# Side-chain changes in a minibinder against a PTS EIIA type-2 domain

The site on this PTS EIIA type-2 domain-containing protein from Myxococcota posed a mixed chemical problem. Its helices presented leucines and alanines among positively charged arginines and a lysine, while nearby loops added polar, acidic and greasy groups. A binder had to cover nonpolar surface without stranding charges or hydrogen-bonding groups away from water.

Target sequence: MRLTDLLSPERVGIKRANGEPFDKEKAIGLLATLIGERDGVSVADVKRALLEREQLQSTGIGEGVAIPHGALPQLSEQVAALLIVPDGVDFQAIDDANVTILFGVITPKRATGEHLKTLARVSRLLRNKDFRARLIGSADEQSVYDLIKVEEGGTEPSPAHRELAAAAASSKDAGHEGTEKKGAS

Starting minibinder, 90 residues: SSILEMARELARELREFIESAPPEFRGGNYYFLKEIEEFIEEVVRAVERGGEEGLEELEFSKEDVEEIIELVRDYMRKFRRYIERKERAQ

Folding the sequences together gives this model.
Amino acid sequence: MRLTDLLSPERVGIKRANGEPFDKEKAIGLLATLIGERDGVSVADVKRALLEREQLQSTGIGEGVAIPHGALPQLSEQVAALLIVPDGVDFQAIDDANVTILFGVITPKRATGEHLKTLARVSRLLRNKDFRARLIGSADEQSVYDLIKVEEGGTEPSPAHRELAAAAASSKDAGHEGTEKKGAS
Amino acid sequence: SSILEMARELARELREFIESAPPEFRGGNYYFLKEIEEFIEEVVRAVERGGEEGLEELEFSKEDVEEIIELVRDYMRKFRRYIERKERAQ
Repeated sequence: MRLTDLLSPERVGIKRANGEPFDKEKAIGLLATLIGERDGVSVADVKRALLEREQLQSTGIGEGVAIPHGALPQLSEQVAALLIVPDGVDFQAIDDANVTILFGVITPKRATGEHLKTLARVSRLLRNKDFRARLIGSADEQSVYDLIKVEEGGTEPSPAHRELAAAAASSKDAGHEGTEKKGAS
Repeated sequence: SSILEMARELARELREFIESAPPEFRGGNYYFLKEIEEFIEEVVRAVERGGEEGLEELEFSKEDVEEIIELVRDYMRKFRRYIERKERAQ
């Protein structure tokens, strides 16, 4: 599973300070808006699911990262949204640091750890402080999405993919022409 | 030597950590660790039923489990500091 399997550029947001108060509930509300309506589930339903879980204990896992999550059995598949808050928001995180990166996830049922798999991916990807700074410093939502896509694609190709790529390279004299001509915009 | 041994060790470590926490931090205050404990127990059950094929039924790889173990140990370290900070603020 890749995080870009759960995201799209339209579900990425950047919330910059604008003089109005901004808090944990508003941040979760923006995540719910980014996820949007789907499968008969309203934005209000998404927000409620995220808040109900968050109220049990903050999903701020440290180093400026939170992963709000909830379950809505009406959904056909997992959906995620990514919210960057460059100025930070108090999320009552485990390390008392403000949160600047929120990865929200809604799943179709109480998963057998699906959110933990997503959390592990997010945590691995965001382990590097410089990468977090690049996300926070991005000019627009498309740039944020593209940074995630590139970083995730470059982190760890599977051994099987590496073997397939090597085999394809070895046999490319026979068929490489067709591959190049299929690169349409 | 395997995913099962790592998962069992982590489950034991988590249980001991949760039970050793001060009473005021039990219950909802460490709900995230309880979610992790429940997941790890499911991993153990899946591997006991079918080995690595049991993990595939959950759509998890050995690498996924290793990453989660690293995340959990880091989170436990941070949670211990959290408890210490809140006790000092009292």

All structures here were modelled, so every effect on binding is a prediction and not a measurement. Each round was compared with the parent, meaning the best design up to that point.

## Round 1: L71F

Computed binding went up with L71F. The leucine, on binder helix 4, had rested against target L119 and A120. Phenylalanine kept both contacts and also reached target S123, suggesting that the larger ring covered this patch more fully. This variant became the parent.

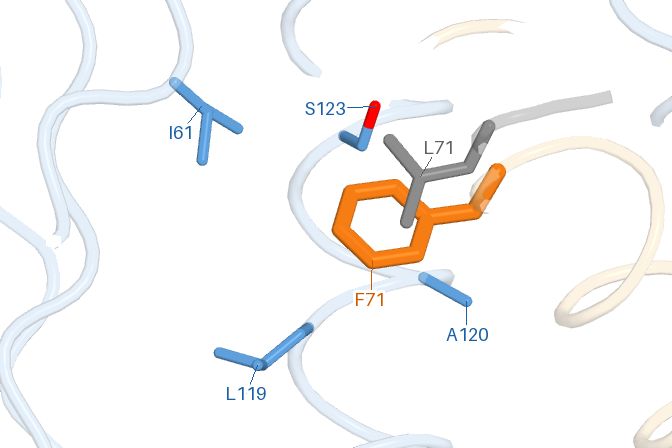
L71F with target I61, L119, A120 and S123, showing the old side chain in gray, the new one in orange and target residues in blue. In every panel, a dashed line is a polar contact in that particular model; the text goes by what most predictions agree on, which may be fewer bonds.

## Round 2: Y31A

Y31A left computed binding about level. On binder helix 2, the tyrosine had lain against target R53 and L56 and made a backbone hydrogen bond to target Q57. Alanine retained only the L56 contact, so the ring apparently contributed less than its contacts implied. The parent was kept.

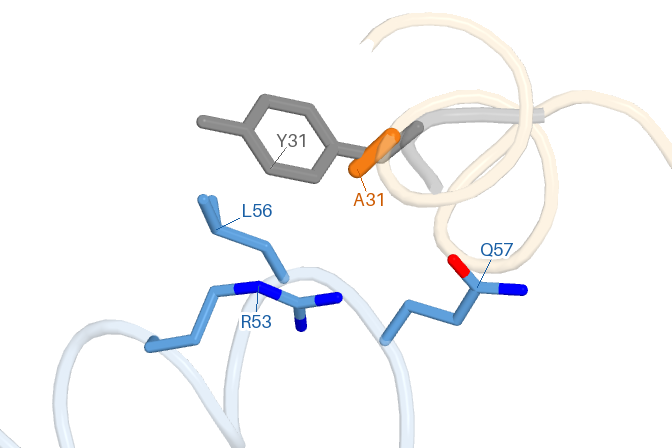
Y31A beside target R53, L56 and Q57.

## Round 3: E35N

With E35N, computed binding held steady. The helix 2 glutamate had formed a salt bridge with target R53, whereas the shorter, neutral asparagine only grazed target A111. Binder Y31 also lost its packing, while binder K78 gained a hydrogen bond to the backbone of target I61. Salt bridges often gain little over contact with water, which may explain the tolerance. The change was not kept.

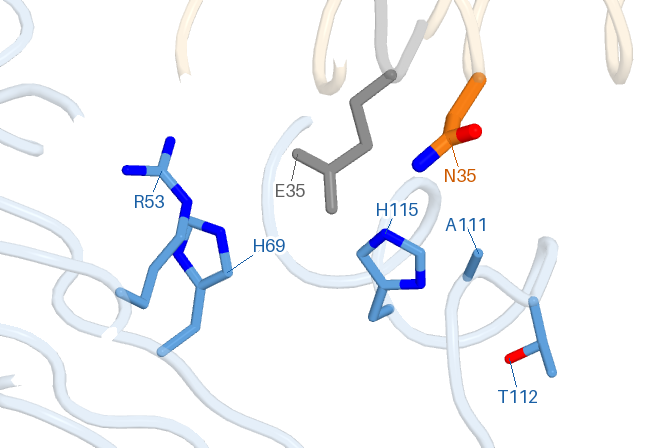
E35N among target R53, H69, A111, T112 and H115.

## Round 4: K78R

K78R made no appreciable difference to computed binding. The helix 4 lysine had brushed target I61, E63 and I94, and arginine formed a hydrogen bond to the I61 backbone. The more definite contact brought no evident advantage, and lysine stayed.

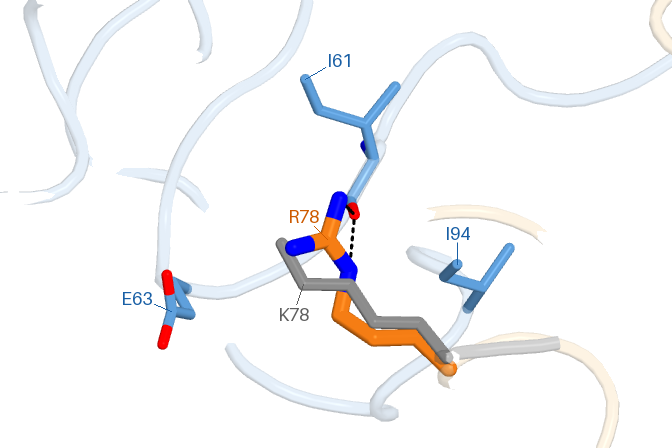
K78R near target I61, E63 and I94.

## Round 5: D64W

D64W sent computed binding down. The helix 4 aspartate had formed salt bridges with target K117 and R121. Tryptophan lay against both, and against target M1, but could not pair with their charges. Contacts shifted elsewhere too, with binder I68 leaving target L116 and binder F71 reaching target I67. Lost charge pairing, added bulk or both probably caused the decline, and the change was dropped.

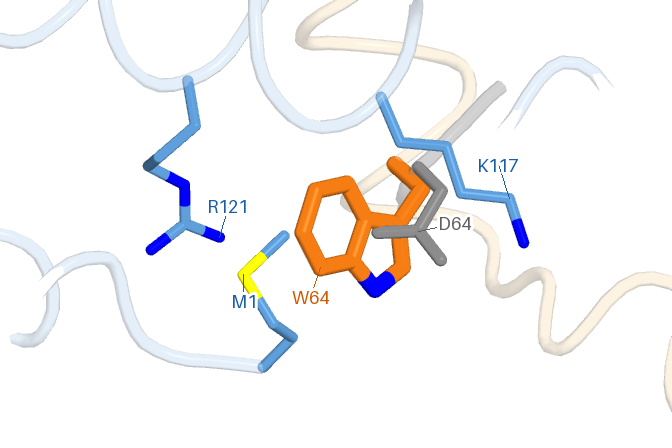
D64W with target M1, K117 and R121.

## Round 6: E70Y

Computed binding was essentially unchanged by E70Y. This helix 4 glutamate had no consistent partner in the parent, and tyrosine merely skimmed target R127. Binder F39 picked up a contact with target T112, but the variant did not displace the parent.

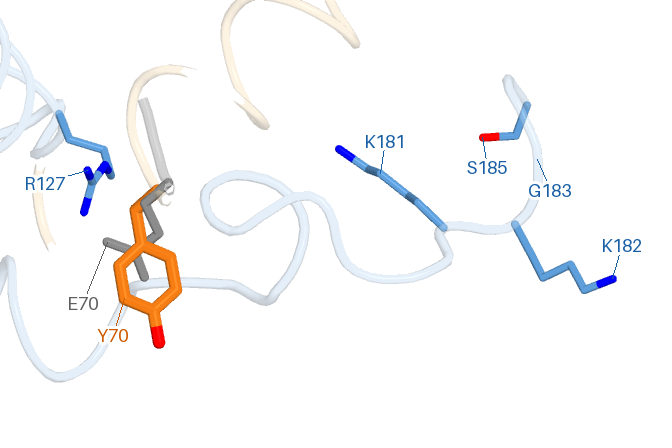
E70Y with target R127, K181, K182, G183 and S185.

## Round 7: Y31R

After Y31R, computed binding stayed about where it had been. Arginine gave up the tyrosine's contacts with target R53, L56 and Q57 and sat near target R110, a like charge. The salt bridge from binder E35 to target R53 also disappeared, while binder N29 gained a hydrogen bond and packing with target Q57, perhaps in compensation. Position 31 again appeared tolerant, and the parent stood.

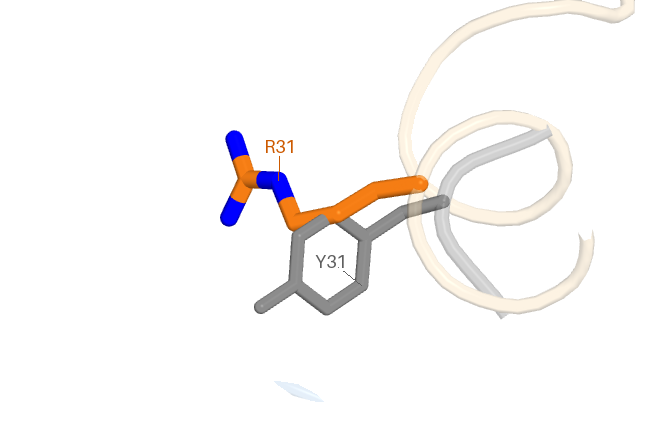
Y31R with the old binder laid onto the new pose and no target residue close enough to be drawn.

## Round 8: E59Y

E59Y had a neutral effect on computed binding and was set aside. This binder loop residue bonded to target K117 through its backbone, which tyrosine did as well. Binder F79 lost its contact with target I94 at no apparent cost.

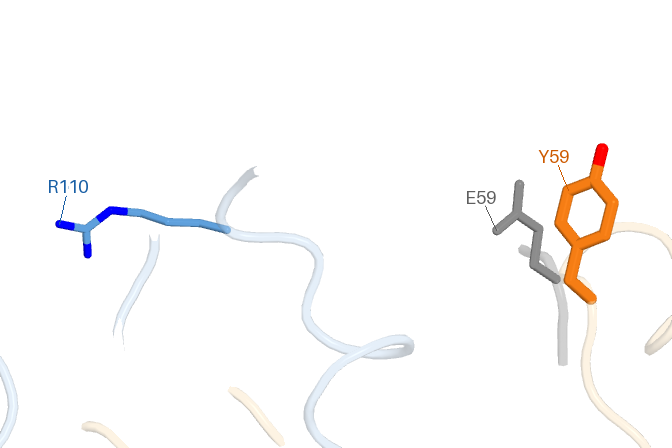
E59Y near target R110.

## Round 9: E70H

Computed binding went down with E70H. Neither glutamate nor histidine held a steady contact with the target, so the local contacts did not explain the result. Binder Y31 lost its interactions with target R53, L56 and Q57, but that loss had been tolerated in round 7. Glutamate was retained.

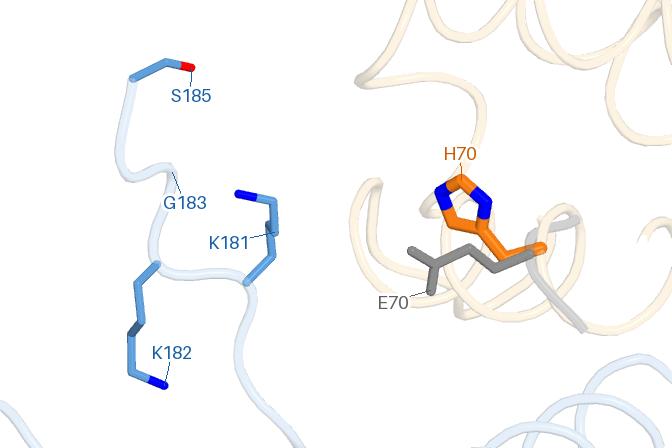
E70H with target K181, K182, G183 and S185.

## Round 10: E59A

E59A left computed binding much the same. The backbone hydrogen bond to target K117 survived again. Acidic, aromatic and small residues had all fared alike here, as expected when the main chain makes the contact. The parent carried on.

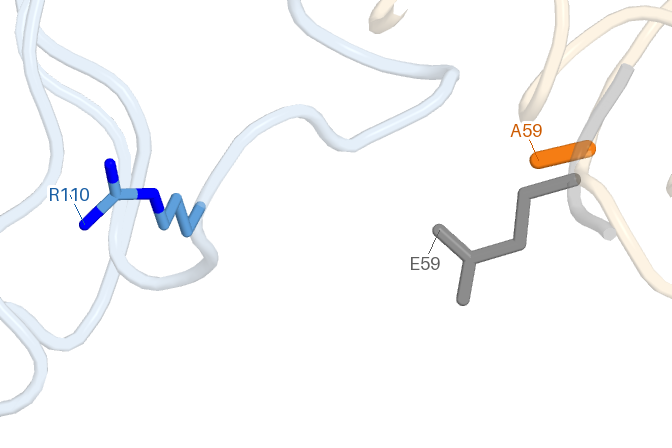
E59A near target R110.

## Round 11: F60Y

Computed binding stayed level with F60Y. Either ring in this binder loop sat against target G113 and K117, and the added hydroxyl found no new partner. Binder F71 gained a contact with target I67 while binder F39 lost one with target G113. Phenylalanine remained.

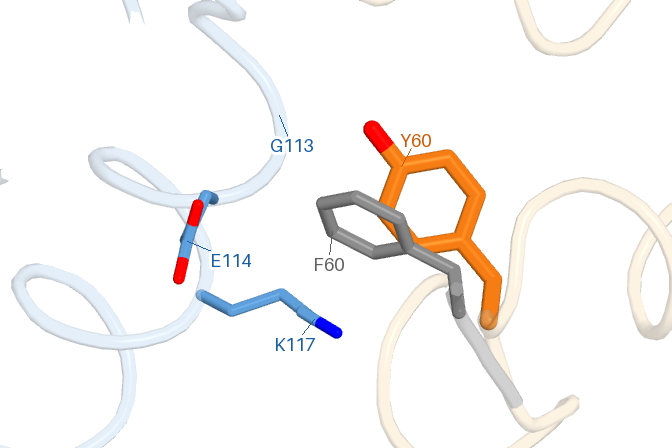
F60Y beside target G113, E114 and K117.

## Round 12: E42R

With E42R, computed binding went up. The helix 2 glutamate had made no lasting contact, and arginine only lightly touched target T112, too little to explain the gain directly. Further along the helix, binder N29 gained a hydrogen bond and packing with target Q57 as binder Y31 let go of the target. The helix may have settled differently, although similar shifts in rounds 7 and 9 had brought no benefit. E42R joined L71F in the parent.

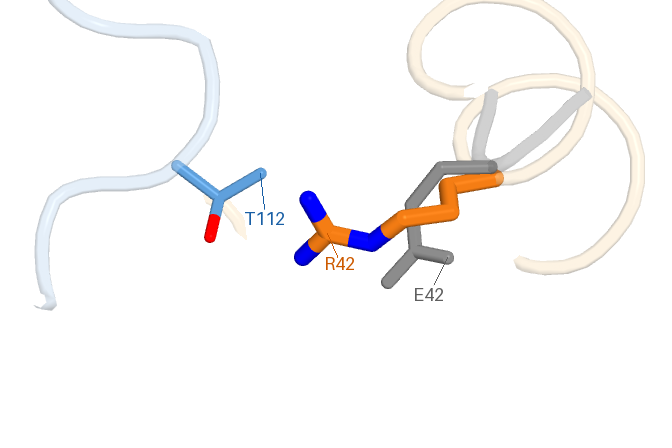
E42R next to target T112.

## Round 13: A21I + I36A

Computed binding went up when A21I + I36A were introduced together. Position 21, in a binder loop, had no stable target contact as either residue. On helix 2, I36 had pressed against target L116, which alanine scarcely reached, and binder G28 gained a backbone hydrogen bond to target R53. A smaller residue at 36 might have let the helix sit more favorably, but neither change was tested alone. Both were carried forward.

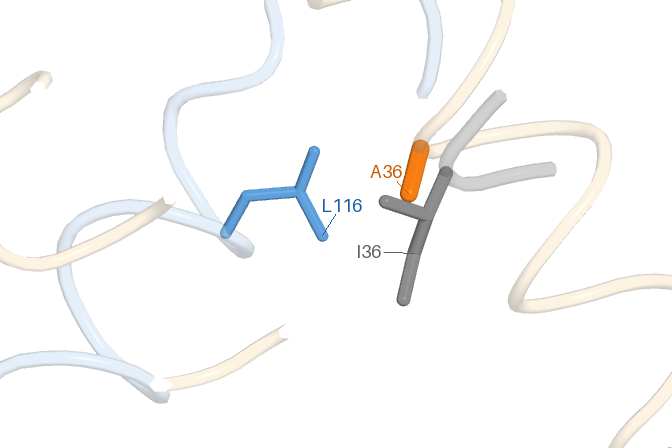
I36A beside target L116.

## Round 14: N29P

N29P brought computed binding down. Near the start of binder helix 2, the asparagine had hydrogen-bonded to target R53 and Q57, engaging Q57 through its backbone as well. Proline, with neither a polar side chain nor a backbone NH, kept only the packing against Q57. Binder G28 also lost its bonds to both residues, and binder F32 left target H69. Disruption of this polar network was the likely cause, and the change was discarded.

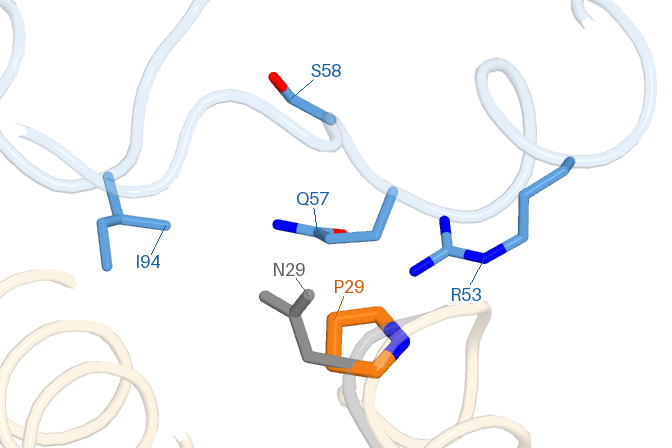
N29P with target R53, Q57, S58 and I94.

## Round 15: G28L

Computed binding went down sharply with G28L. The helix 2 glycine had bonded through its backbone to target R53 and Q57, whereas leucine made only glancing contact with target L56, Q57 and S58. Neighboring binder N29 lost hydrogen bonds to target R53 and Q57 too. Glycine's lack of a side chain probably allowed a close approach that leucine blocked. The parent was retained.

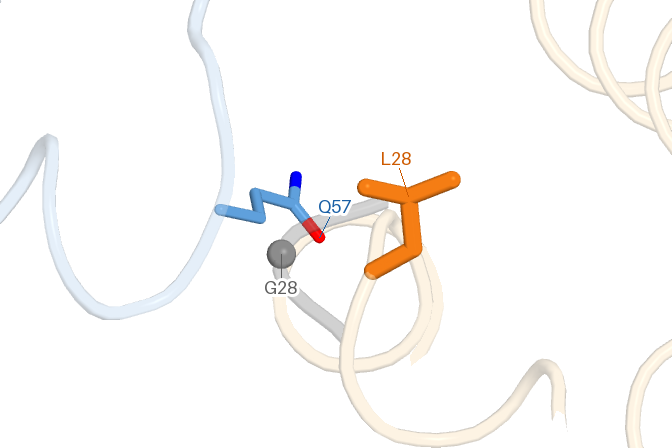
G28L near target Q57, with the old binder laid onto the new pose.

## Round 16: N29L + R42F

N29L + R42F drove computed binding far down. Leucine at 29 lay against target Q57 and I94 but could not reproduce the asparagine's hydrogen bonds, and those of binder G28 vanished too. In the current parent, R42 bonded to the backbone of target A111, while phenylalanine found no steady partner. Both positions lost polar contacts, so the cost could not be assigned to either. Neither change was kept.

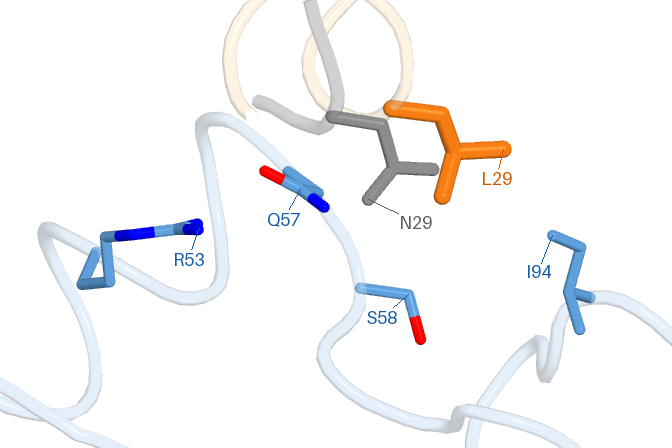
N29L with target R53, Q57, S58 and I94.

## Round 17: N29I + R42E

Under N29I + R42E, computed binding went down. Isoleucine still touched target Q57, but the hydrogen bonds from binder positions 28 and 29 were gone, as was the contact between binder F32 and target H69. The restored glutamate at 42 lost the bond to target A111 and only grazed target T112. Rounds 12 and 14 suggested that both changes could have contributed. The parent stayed.

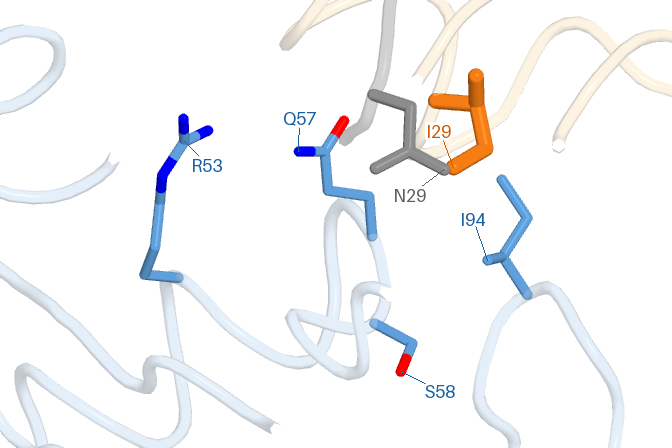
N29I with target R53, Q57, S58 and I94.

## The resulting design: A21I + I36A + E42R + L71F

The best design was the parent established in round 13, and its computed binding was far above that of the start.

Final sequence: SSILEMARELARELREFIESIPPEFRGGNYYFLKEAEEFIERVVRAVERGGEEGLEELEFSKEDVEEIIEFVRDYMRKFRRYIERKERAQ

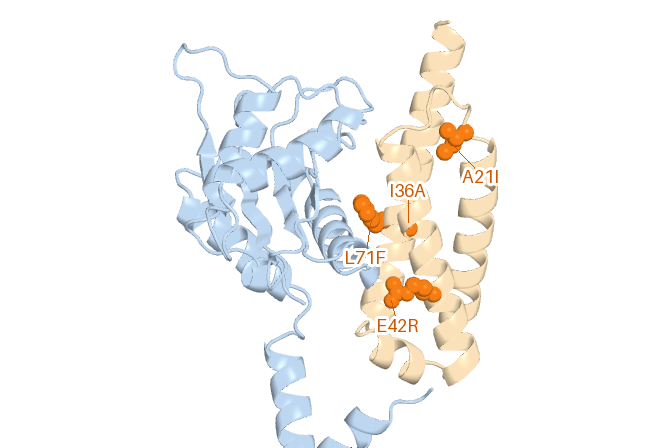
The whole final complex, with the target in pale blue, the binder in pale orange and side chains that differ from the start as orange spheres.

## What this target wanted from a binder

The predictions favored a nonpolar center with polar contacts around it. Binder F32, F39 and I68 gathered around target L116, and phenylalanine was preferred to leucine at binder position 71, against target L119, A120 and S123. Binder Y75 and Y82 covered target I61 and I94. Of these binder positions, only 71 was varied.

Around that center, the models favored glycine at binder position 28 and a hydrogen-bonding asparagine at 29, facing target R53 and Q57. They also favored arginine at 42 and, as a pair, isoleucine at 21 with alanine at 36. Acidic binder residues D64, E67 and E70 met the basic stretch of target K117, R121, R124 and R127 in the final model, although tyrosine had been tolerated at 70.

The changes tried at binder positions 31, 35, 59, 60 and 78 made little predicted difference. The predictions argued against bulk at 28, tryptophan at 64 and histidine at 70. They also disfavored every variant with a nonpolar residue at 29, though only proline was tested alone.